# Side-chain replacements in a minibinder against a Pseudomonas Mu transposase C-terminal domain-containing protein

The target was a Mu transposase C-terminal domain-containing protein from Pseudomonas.

Target sequence: MTIKQAMDEELKKFMPPPPPSLEQVQRLILHKNKTTRTVQHYGIEFEGFQYNSYAFKEVTRDFLQQQVTILFNPAECAAIYAVDPRSGELIKLDCKMRDVPNVSFEVIKEIRKQYERDPQTMTGHDYHRVYASLLIKWTTDSTRRRSKISDHNRAGQKKSS

Starting binder sequence: SSRRVRIMAEMLLFLVSYHGFPEETIEEVRRMVRAFRADDADESEEERRRRRRELIRLIRRVLREIQQ

Folding the sequences together gives this model.
């Protein structure tokens, strides 16, 4: 063994592990984001959307009205994953909305708060108008909130003085 | 708040993708989404405000271009 070989072997011992693959990151995210839902004839309802897939047909048939574990990525609303009660394997369930925007569930929840319309009645075409409208509102509200904070600071100075 | 800013960045990414903006613009917004999701604890308050101002400027530019 040469000095170079010995040094190379020691450097390998101190090298940080390679970063995890996208698949490994997704598995970690999914395992931290578990809940249960009732199996319905249309699949699974989660966060105001309906999710299903062809692979889920047998579970829908055989476990109707029973609870199933689902895993989800909070950043991606277009799909969730059911744990097959028979095999323990994950079954991907796709959102049934046509052209669903694959945004975080946090965005979907915010849309629900700002609009009373059921997200499942919306299409991708509807979303572009809603997002533009909400961005206009929030960039205007951010300016107004800054002005309100400034007015509050001036009023607070007067009362505190 | 940082929550609203993250949501704004995600909505902007959808809009630029939906309206077929240049890939350079789409990637710029995608980098912003990643940055706002990272929640860097070492980021100074000034850096955070600067990033927010950049997002708002970009939103306004995109909205103008969509309306044209």
């Amino acid at each position: 063994m040469t000095i170079k070989q010995a040094m190379d072997e020691e450097l390998k011992k101190f090298m940080p592990p390679p970063p995890p693959s996208l698949e490994q990151v997704q598995r970690l995210i999914l395992h931290k984001n578990k809940t249960t839902r009732t199996v319905q004839h249309y699949g699974i309802e989660f966060e105001g959307f309906q999710y299903n897939s062809y692979a889920f047909k047998e579970v829908t048939r055989d476990f109707l009205q029973q609870q199933v574990t689902i895993l989800f990525n909070p950043a991606e609303c277009a799909a969730i994953y059911a744990v097959d009660p028979r095999s323990g394997e994950l079954i991907k369930l796709d959102c049934k909305m046509r052209d669903v925007p694959n945004v975080s569930f946090e965005v979907i929840k915010e849309i629900r708060k700002q609009y009373e319309r059921d997200p499942q009645t919306m299409t991708g075409h509807d979303y572009h108008r809603v997002y533009a409208s909400l961005l206009i509102k929030w960039t205007t509200d951010s300016t107004r909130r800054r002005s309100k904070i400034s007015d509050h600071n001036r009023a607070g100075q007067k009362k505190s003085s | 708040s940082s929550r609203r800013v993250r949501i704004m960045a995600e909505m902007l990414l959808f809009l630029v993708s939906y309206h077929g903006f240049p890939e350079e613009t789409i990637e710029e917004v995608r980098r912003m989404v990643r940055a706002f999701r990272a929640d860097d604890a070492d980021e100074s308050e000034e850096e955070r405000r600067r990033r927010r101002r950049e997002l708002i400027r970009l939103i306004r530019r995109v909205l103008r271009e969509i309306q044209q």

All structures and binding outcomes were computed, and none was measured.

Step 1. Aspartate in place of Arg52 yielded a binder predicted to grip the target about as firmly as the template, meaning the best design so far, here the starting one. Neither side chain at this helix 3 position made steady target contact, which probably explains why the charge reversal mattered little. The template was retained.

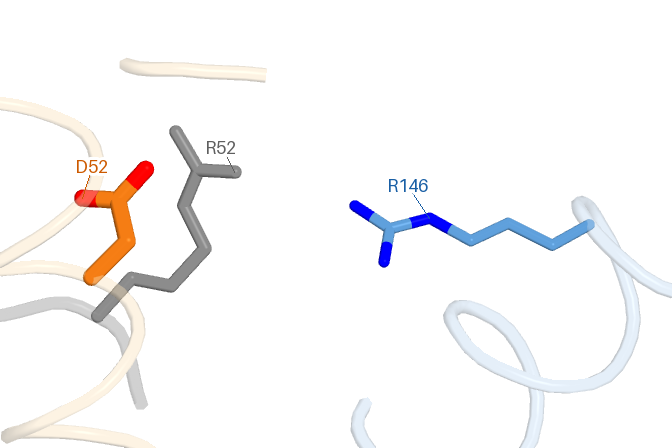
Aspartate (orange) in place of binder Arg52 (gray), with target Arg146 (blue). Each close-up shows one of several predicted models, with close polar atoms joined by dashes; the discussion ignores those that don't recur across predictions.

Step 2. When introduced together, isoleucine in place of Glu10, asparagine in place of His19 and glutamate in place of Arg52 greatly impaired predicted binding and were discarded. The variant could not be placed reliably on the target. In the template's helix 1, Glu10 had hydrogen-bonded to the side chain and backbone of target Ser104, and His19 had rested against target His128. Isoleucine cannot form those bonds, although its effect was not isolated.

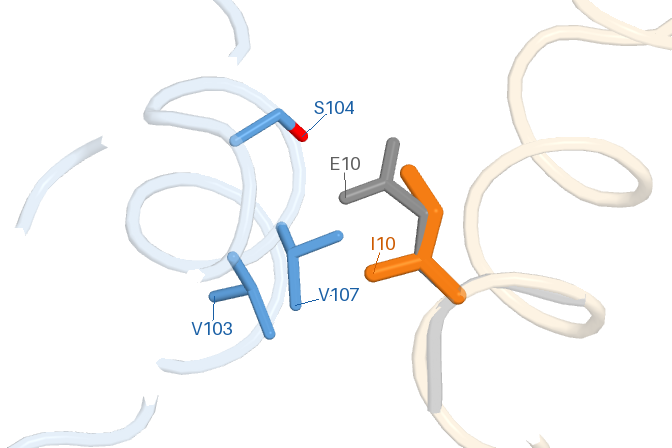
Isoleucine in place of binder Glu10, overlaid on the template's pose, with target Val103, Ser104 and Val107.

Step 3. With tryptophan in place of Glu10, leucine in place of Phe14 and glutamine in place of Arg37, the predicted hold was far looser than that of the template, which was kept. No dependable arrangement emerged. Binder Phe14 had lain against target Pro101, His128 and Tyr131, whereas binder Arg37 had only grazed target Ala75. Losing that aromatic packing or the bonds to target Ser104 may have contributed.

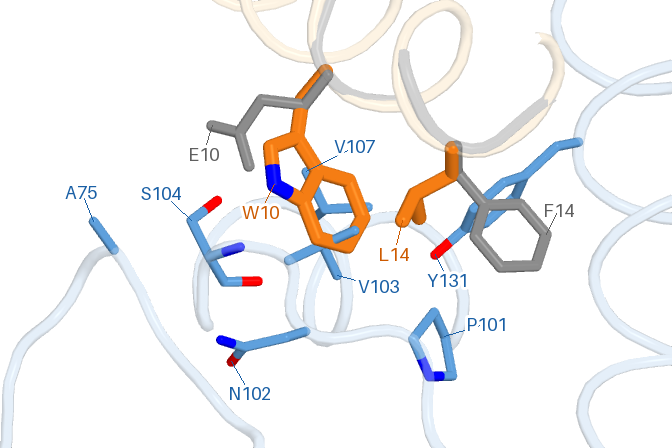
Leucine and tryptophan in place of binder Phe14 and Glu10, overlaid on the template's pose, with target Pro101, Ser104 and Tyr131.

Step 4. Incorporating isoleucine in place of Met11 boosted predicted affinity. This helix 1 position still met target Tyr131, Leu134 and Leu135 but exchanged Trp138 for Val107. The branched, less flexible side chain may have suited this hydrophobic patch better, even though binder Tyr18 lost its hydrogen bond to target His125 and binder Glu10 neared the like-charged target Glu106. The variant became the template.

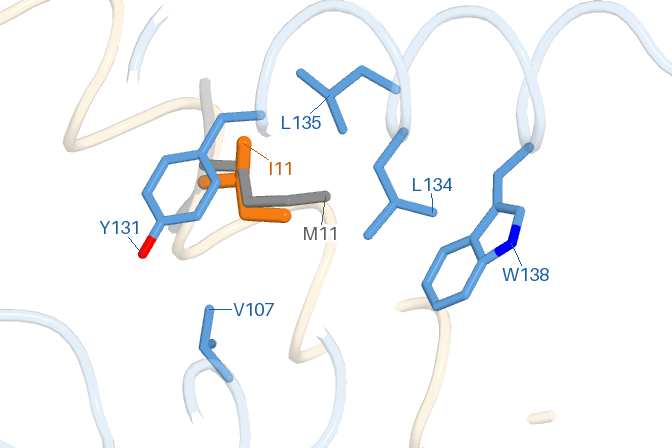
Isoleucine in place of binder Met11, with target Val107, Tyr131, Leu134, Leu135 and Trp138.

Step 5. Glutamine in place of Glu10 yielded a binder predicted to grip less firmly than the template, and was not kept. The amide still bonded to the side chain of target Ser104 and touched Val107, but lost the backbone bond and packing at Ser104. That loss apparently outweighed any relief of repulsion from target Glu106.

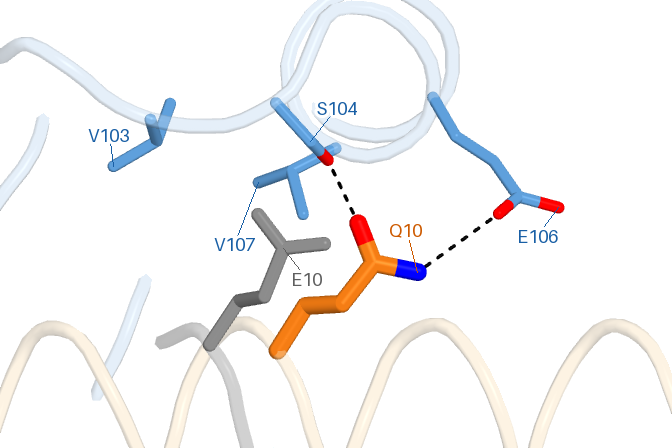
Glutamine in place of binder Glu10, with target Ser104, Glu106 and Val107.

Step 6. When introduced into helix 3, arginine in place of Ile56 impaired modelled binding and was dropped. Isoleucine had sat against target Thr139, whereas arginine only brushed Thr139 and Ser142. Binder Ile59 also lost contact with that threonine, suggesting that a compact nonpolar side chain seated the helix better.

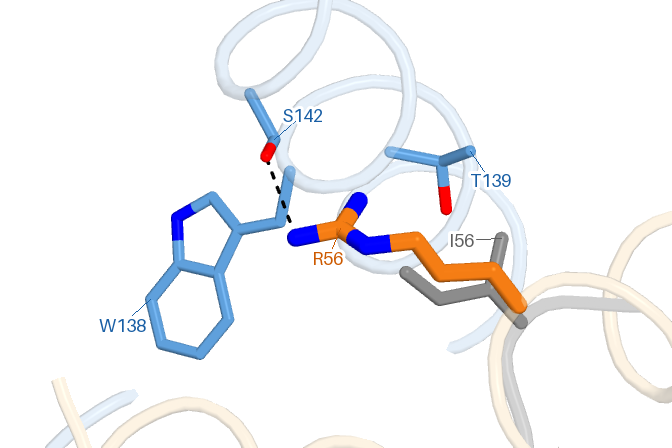
Arginine in place of binder Ile56, with target Trp138, Thr139 and Ser142.

Step 7. Judged against the template, a variant with histidine in place of Phe14, arginine in place of Ile56 and alanine in place of Glu65 had a looser predicted hold and was set aside. Binder His14 preserved contact with target Pro101, Val103 and Tyr131 but not His128, and position 65 stayed clear of the target. The arginine, already unfavorable alone, merely skimmed target Ser142, so the histidine's own effect remained unknown.

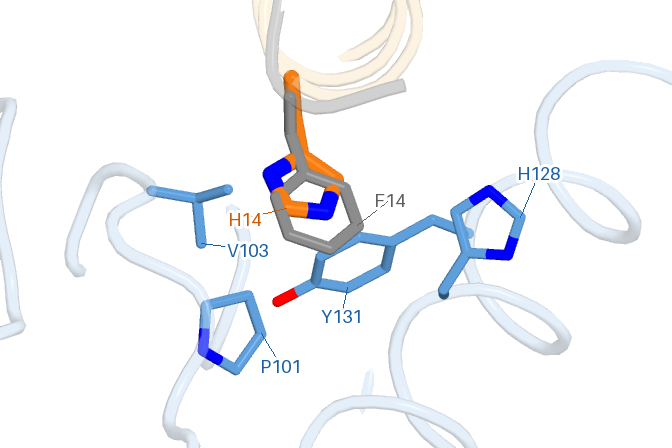
Histidine in place of binder Phe14, with target Pro101, Val103, His128 and Tyr131.

Step 8. Incorporating lysine in place of Leu15 sharply reduced predicted affinity, and the template stood. Contact at this helix 1 position moved from target His128 to Tyr131, and binder Leu63 parted from target Ala132. These modest changes hardly explained so large a loss, though burying a charge without a partner may have been costly.

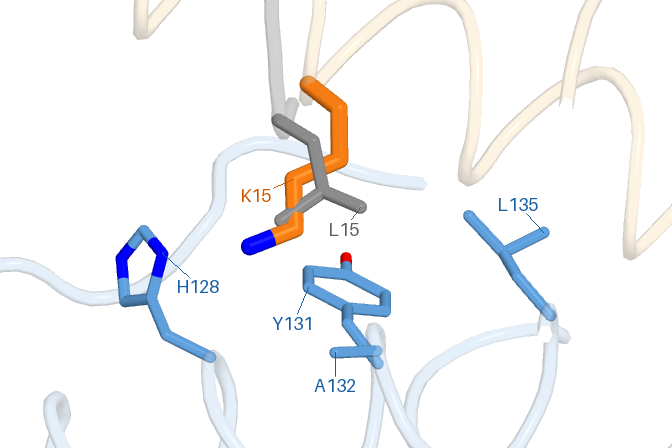
Lysine in place of binder Leu15, with target His128, Tyr131 and Ala132.

Step 9. Glutamine in place of Glu10, histidine in place of Phe14 and arginine in place of Tyr18 yielded a binder predicted to grip more firmly, which became the template. Binder Gln10 hydrogen-bonded to target Ser104 and also to Glu106, where glutamate had faced a like charge. Binder His14 gave up target His128 but added a hydrogen bond to Tyr131, while binder Arg18 both touched and bonded to that histidine, which tyrosine had only touched. Elsewhere, binder Arg4 gained a salt bridge to target Asp141, and binder Met8 reached target Thr139. Since glutamine alone had been unfavorable, the benefit presumably came from the other replacements or from the combination.

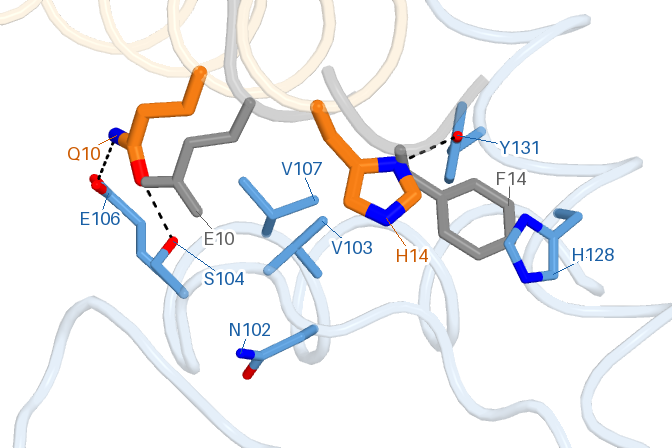
Histidine and glutamine in place of binder Phe14 and Glu10, with target Ser104, Glu106, His128 and Tyr131.

Step 10. When introduced into this template, arginine in place of Ile56 severely impaired predicted binding and was rejected. The side chain left target Thr139 and Ser142 for Trp138, and the binder shifted, bringing its Leu55 and Ile59 against the same ring. Binder Arg4, Ile7 and Met8 lost their respective contacts with target Asp141, Trp138 and Thr139. Isoleucine at position 56 thus appeared to help keep both contacting helices in register.

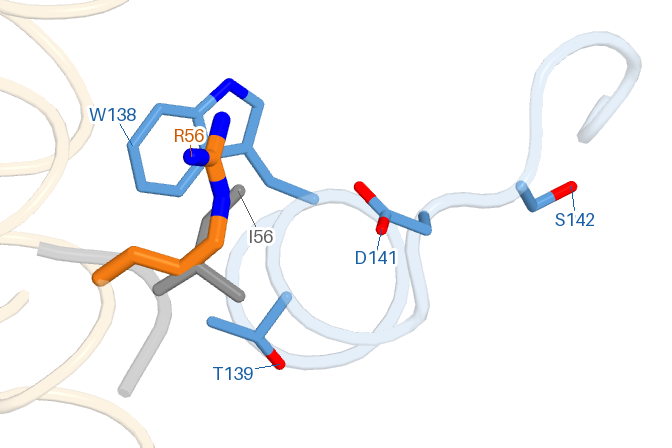
Arginine in place of binder Ile56, with target Trp138, Thr139, Asp141 and Ser142.

Step 11. With glutamate in place of Gln10, threonine in place of Arg52 and tyrosine in place of Ile59, the computed hold was far looser than that of the template, which was retained. The variant's placement was uncertain. In the template, Gln10 bonded to target Ser104 and Glu106, Arg52 now bonded to target Ser142, and Ile59 lay against target Leu135. Renewed repulsion, shorter reach and crowding by the ring were all possible causes.

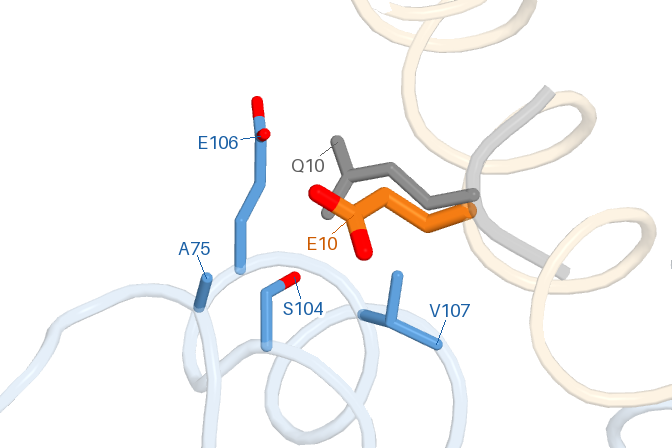
Glutamate in place of binder Gln10, overlaid on the template's pose, with target Ser104, Glu106 and Val107.

Step 12. Incorporating methionine in place of Ile11, alanine in place of Val29 and leucine in place of Glu43 reduced predicted affinity, and none was kept. Binder Met11 added contact with target Leu134 and a backbone hydrogen bond to Tyr131, but binder His14 lost its bond to that tyrosine and binder Arg18 its packing against target His128. The result agreed with step 4, although positions 29 (helix 2) and 43 (a loop), both without steady target contact, might have affected the fold.

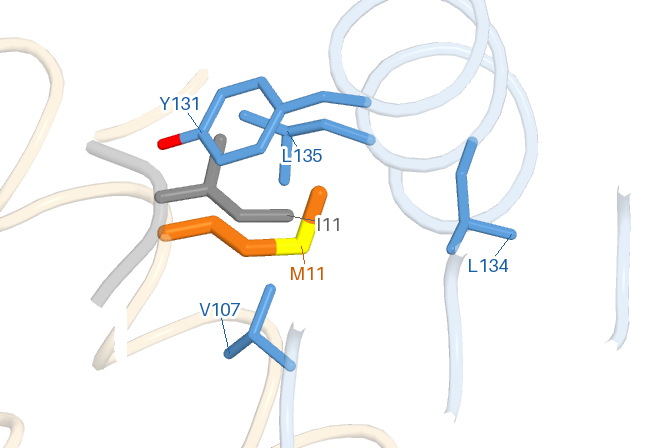
Methionine in place of binder Ile11, with target Val107, Tyr131, Leu134 and Leu135.

Step 13. Tyrosine in place of Arg4, glycine in place of Gln10 and lysine in place of Arg60 yielded a binder expected to grip far less firmly, leaving the template unchanged. No trustworthy complex was obtained. Tyrosine could not reproduce the salt bridge to target Asp141, glycine lacked a side chain for Ser104 and Glu106 and tends to destabilize helices, and lysine may not have preserved the bond to target Thr143. These effects could not be separated.

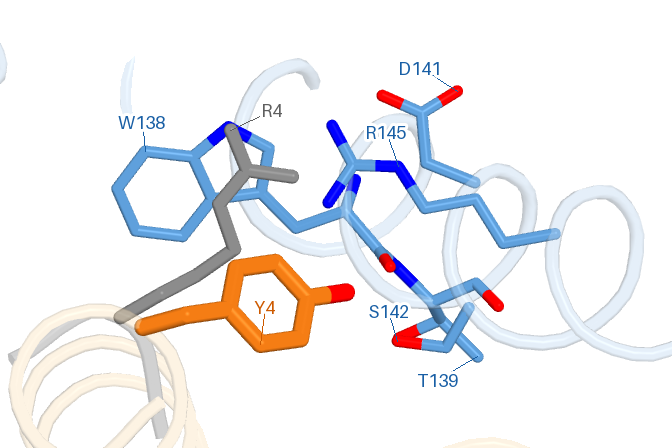
Tyrosine in place of binder Arg4, overlaid on the template's pose, with target Trp138 and Asp141.

Step 14. When introduced together, isoleucine in place of Arg3, lysine in place of Arg52 and histidine in place of Ile56 impaired predicted binding and were not adopted. Binder position 3 escaped the like charge of target Lys113 but lost its salt bridge to Glu110. The new lysine did not keep the bond to target Ser142, and the histidine only grazed target Thr139, Ser142 and Arg146. Binder Arg18 and Arg60 also lost their hydrogen bonds to the target, suggesting a widespread loosening.

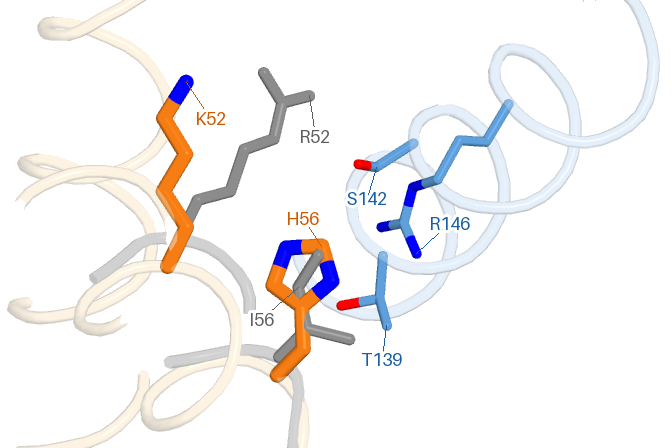
Histidine and lysine in place of binder Ile56 and Arg52, with target Thr139, Ser142 and Arg146.

Step 15. Judged against the template, a variant with glutamine in place of Ile7, valine in place of Ile56 and glycine in place of Leu63 had a far looser predicted hold and was discarded. Its binding mode was unresolved. Binder Ile7 had nestled against target Glu106, Glu110 and Trp138, while binder Leu63 had lightly touched target Ile136. Each replacement removed nonpolar surface, which may have weakened the interface or the fold.

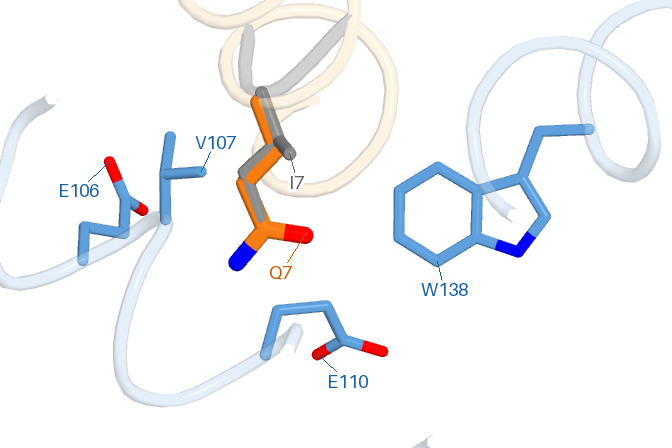
Glutamine in place of binder Ile7, overlaid on the template's pose, with target Glu106, Glu110 and Trp138.

Step 16. Incorporating tyrosine in place of Gln10 greatly reduced computed affinity, so the template was kept. The ring lay against target Ser104 and Val107 but formed no hydrogen bond to Ser104 or Glu106. Added bulk seemed a poor substitute for those polar contacts.

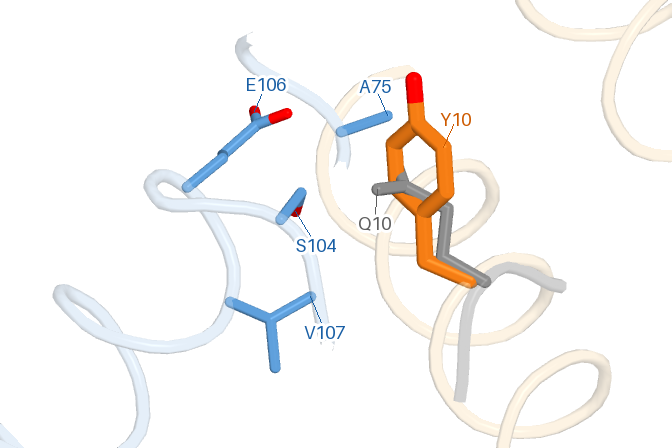
Tyrosine in place of binder Gln10, with target Ser104, Glu106 and Val107.

Step 17. Histidine in place of Gln10 yielded a binder predicted to grip less firmly than the template, and was not carried forward. It only brushed target Val107, and the bonds to Ser104 and Glu106 disappeared. Although polar, the rigid ring probably could not adopt the geometry available to glutamine.

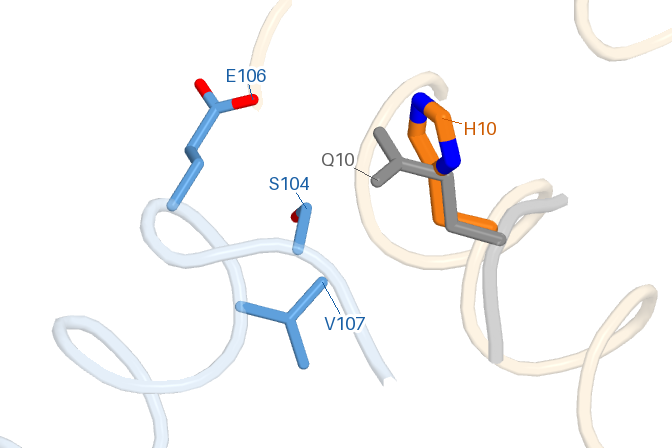
Histidine in place of binder Gln10, with target Ser104, Glu106 and Val107.

Step 18. When introduced together, tyrosine in place of His14, tyrosine in place of Arg18 and alanine in place of Arg53 impaired modelled binding and were dropped. Binder Tyr14 hydrogen-bonded to target His128 instead of Tyr131, binder Tyr18 touched that histidine without bonding, and position 53 stayed off the interface. Binder Met8 and Leu15 lost contact with target Thr139 and Tyr131, respectively, perhaps because the new rings changed how helix 1 sat.

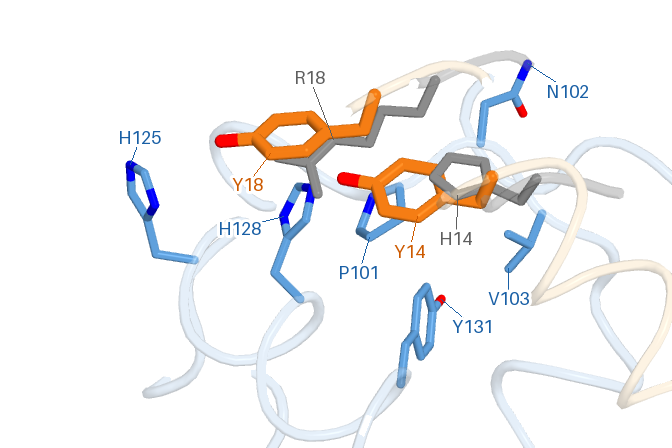
Tyrosines in place of binder His14 and Arg18, with target Pro101, Val103, His128 and Tyr131.

The best design was the template from step 9, which carried Gln10, Ile11, His14 and Arg18 and was predicted to bind far better than the starting binder.

Final binder sequence: SSRRVRIMAQILLHLVSRHGFPEETIEEVRRMVRAFRADDADESEEERRRRRRELIRLIRRVLREIQQ

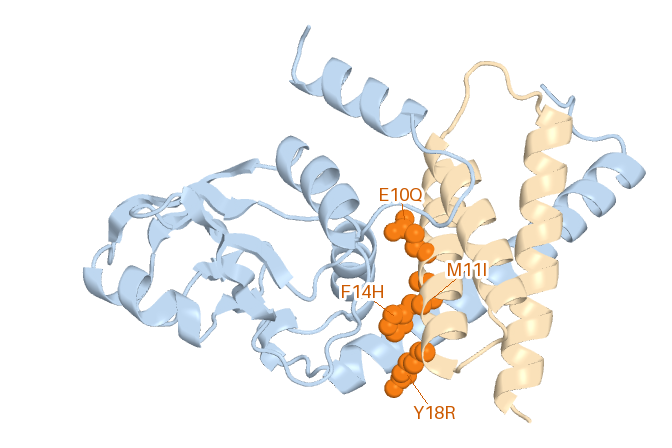
The final complex, with the target pale blue, the binder pale orange and side chains that differ from the start as orange spheres.

The predictions favored a nonpolar face on binder helix 1, formed by Ile7, Met8, Ile11 and Leu15, against target Val107, Tyr131, Leu135 and Trp138, with isoleucine preferred to methionine at position 11. Beside it they favored binder Gln10, His14 and Arg18 as a set, hydrogen-bonded to target Ser104, Glu106, Tyr131 and His128. Binder Arg3, Arg4 and Arg6 paired with target Glu110, Asp141 and Glu106, respectively. On binder helix 3, Ile56 and Ile59 covered target Thr139 and Leu135, flanked by Arg52 and Arg60 bonding to target Ser142 and Thr143. Single replacements argued against tyrosine or histidine at binder position 10, glutamine there without its partners, lysine at 15 and arginine at 56. Preferences at the other positions rested only on modelled contacts or combined replacements and were less certain.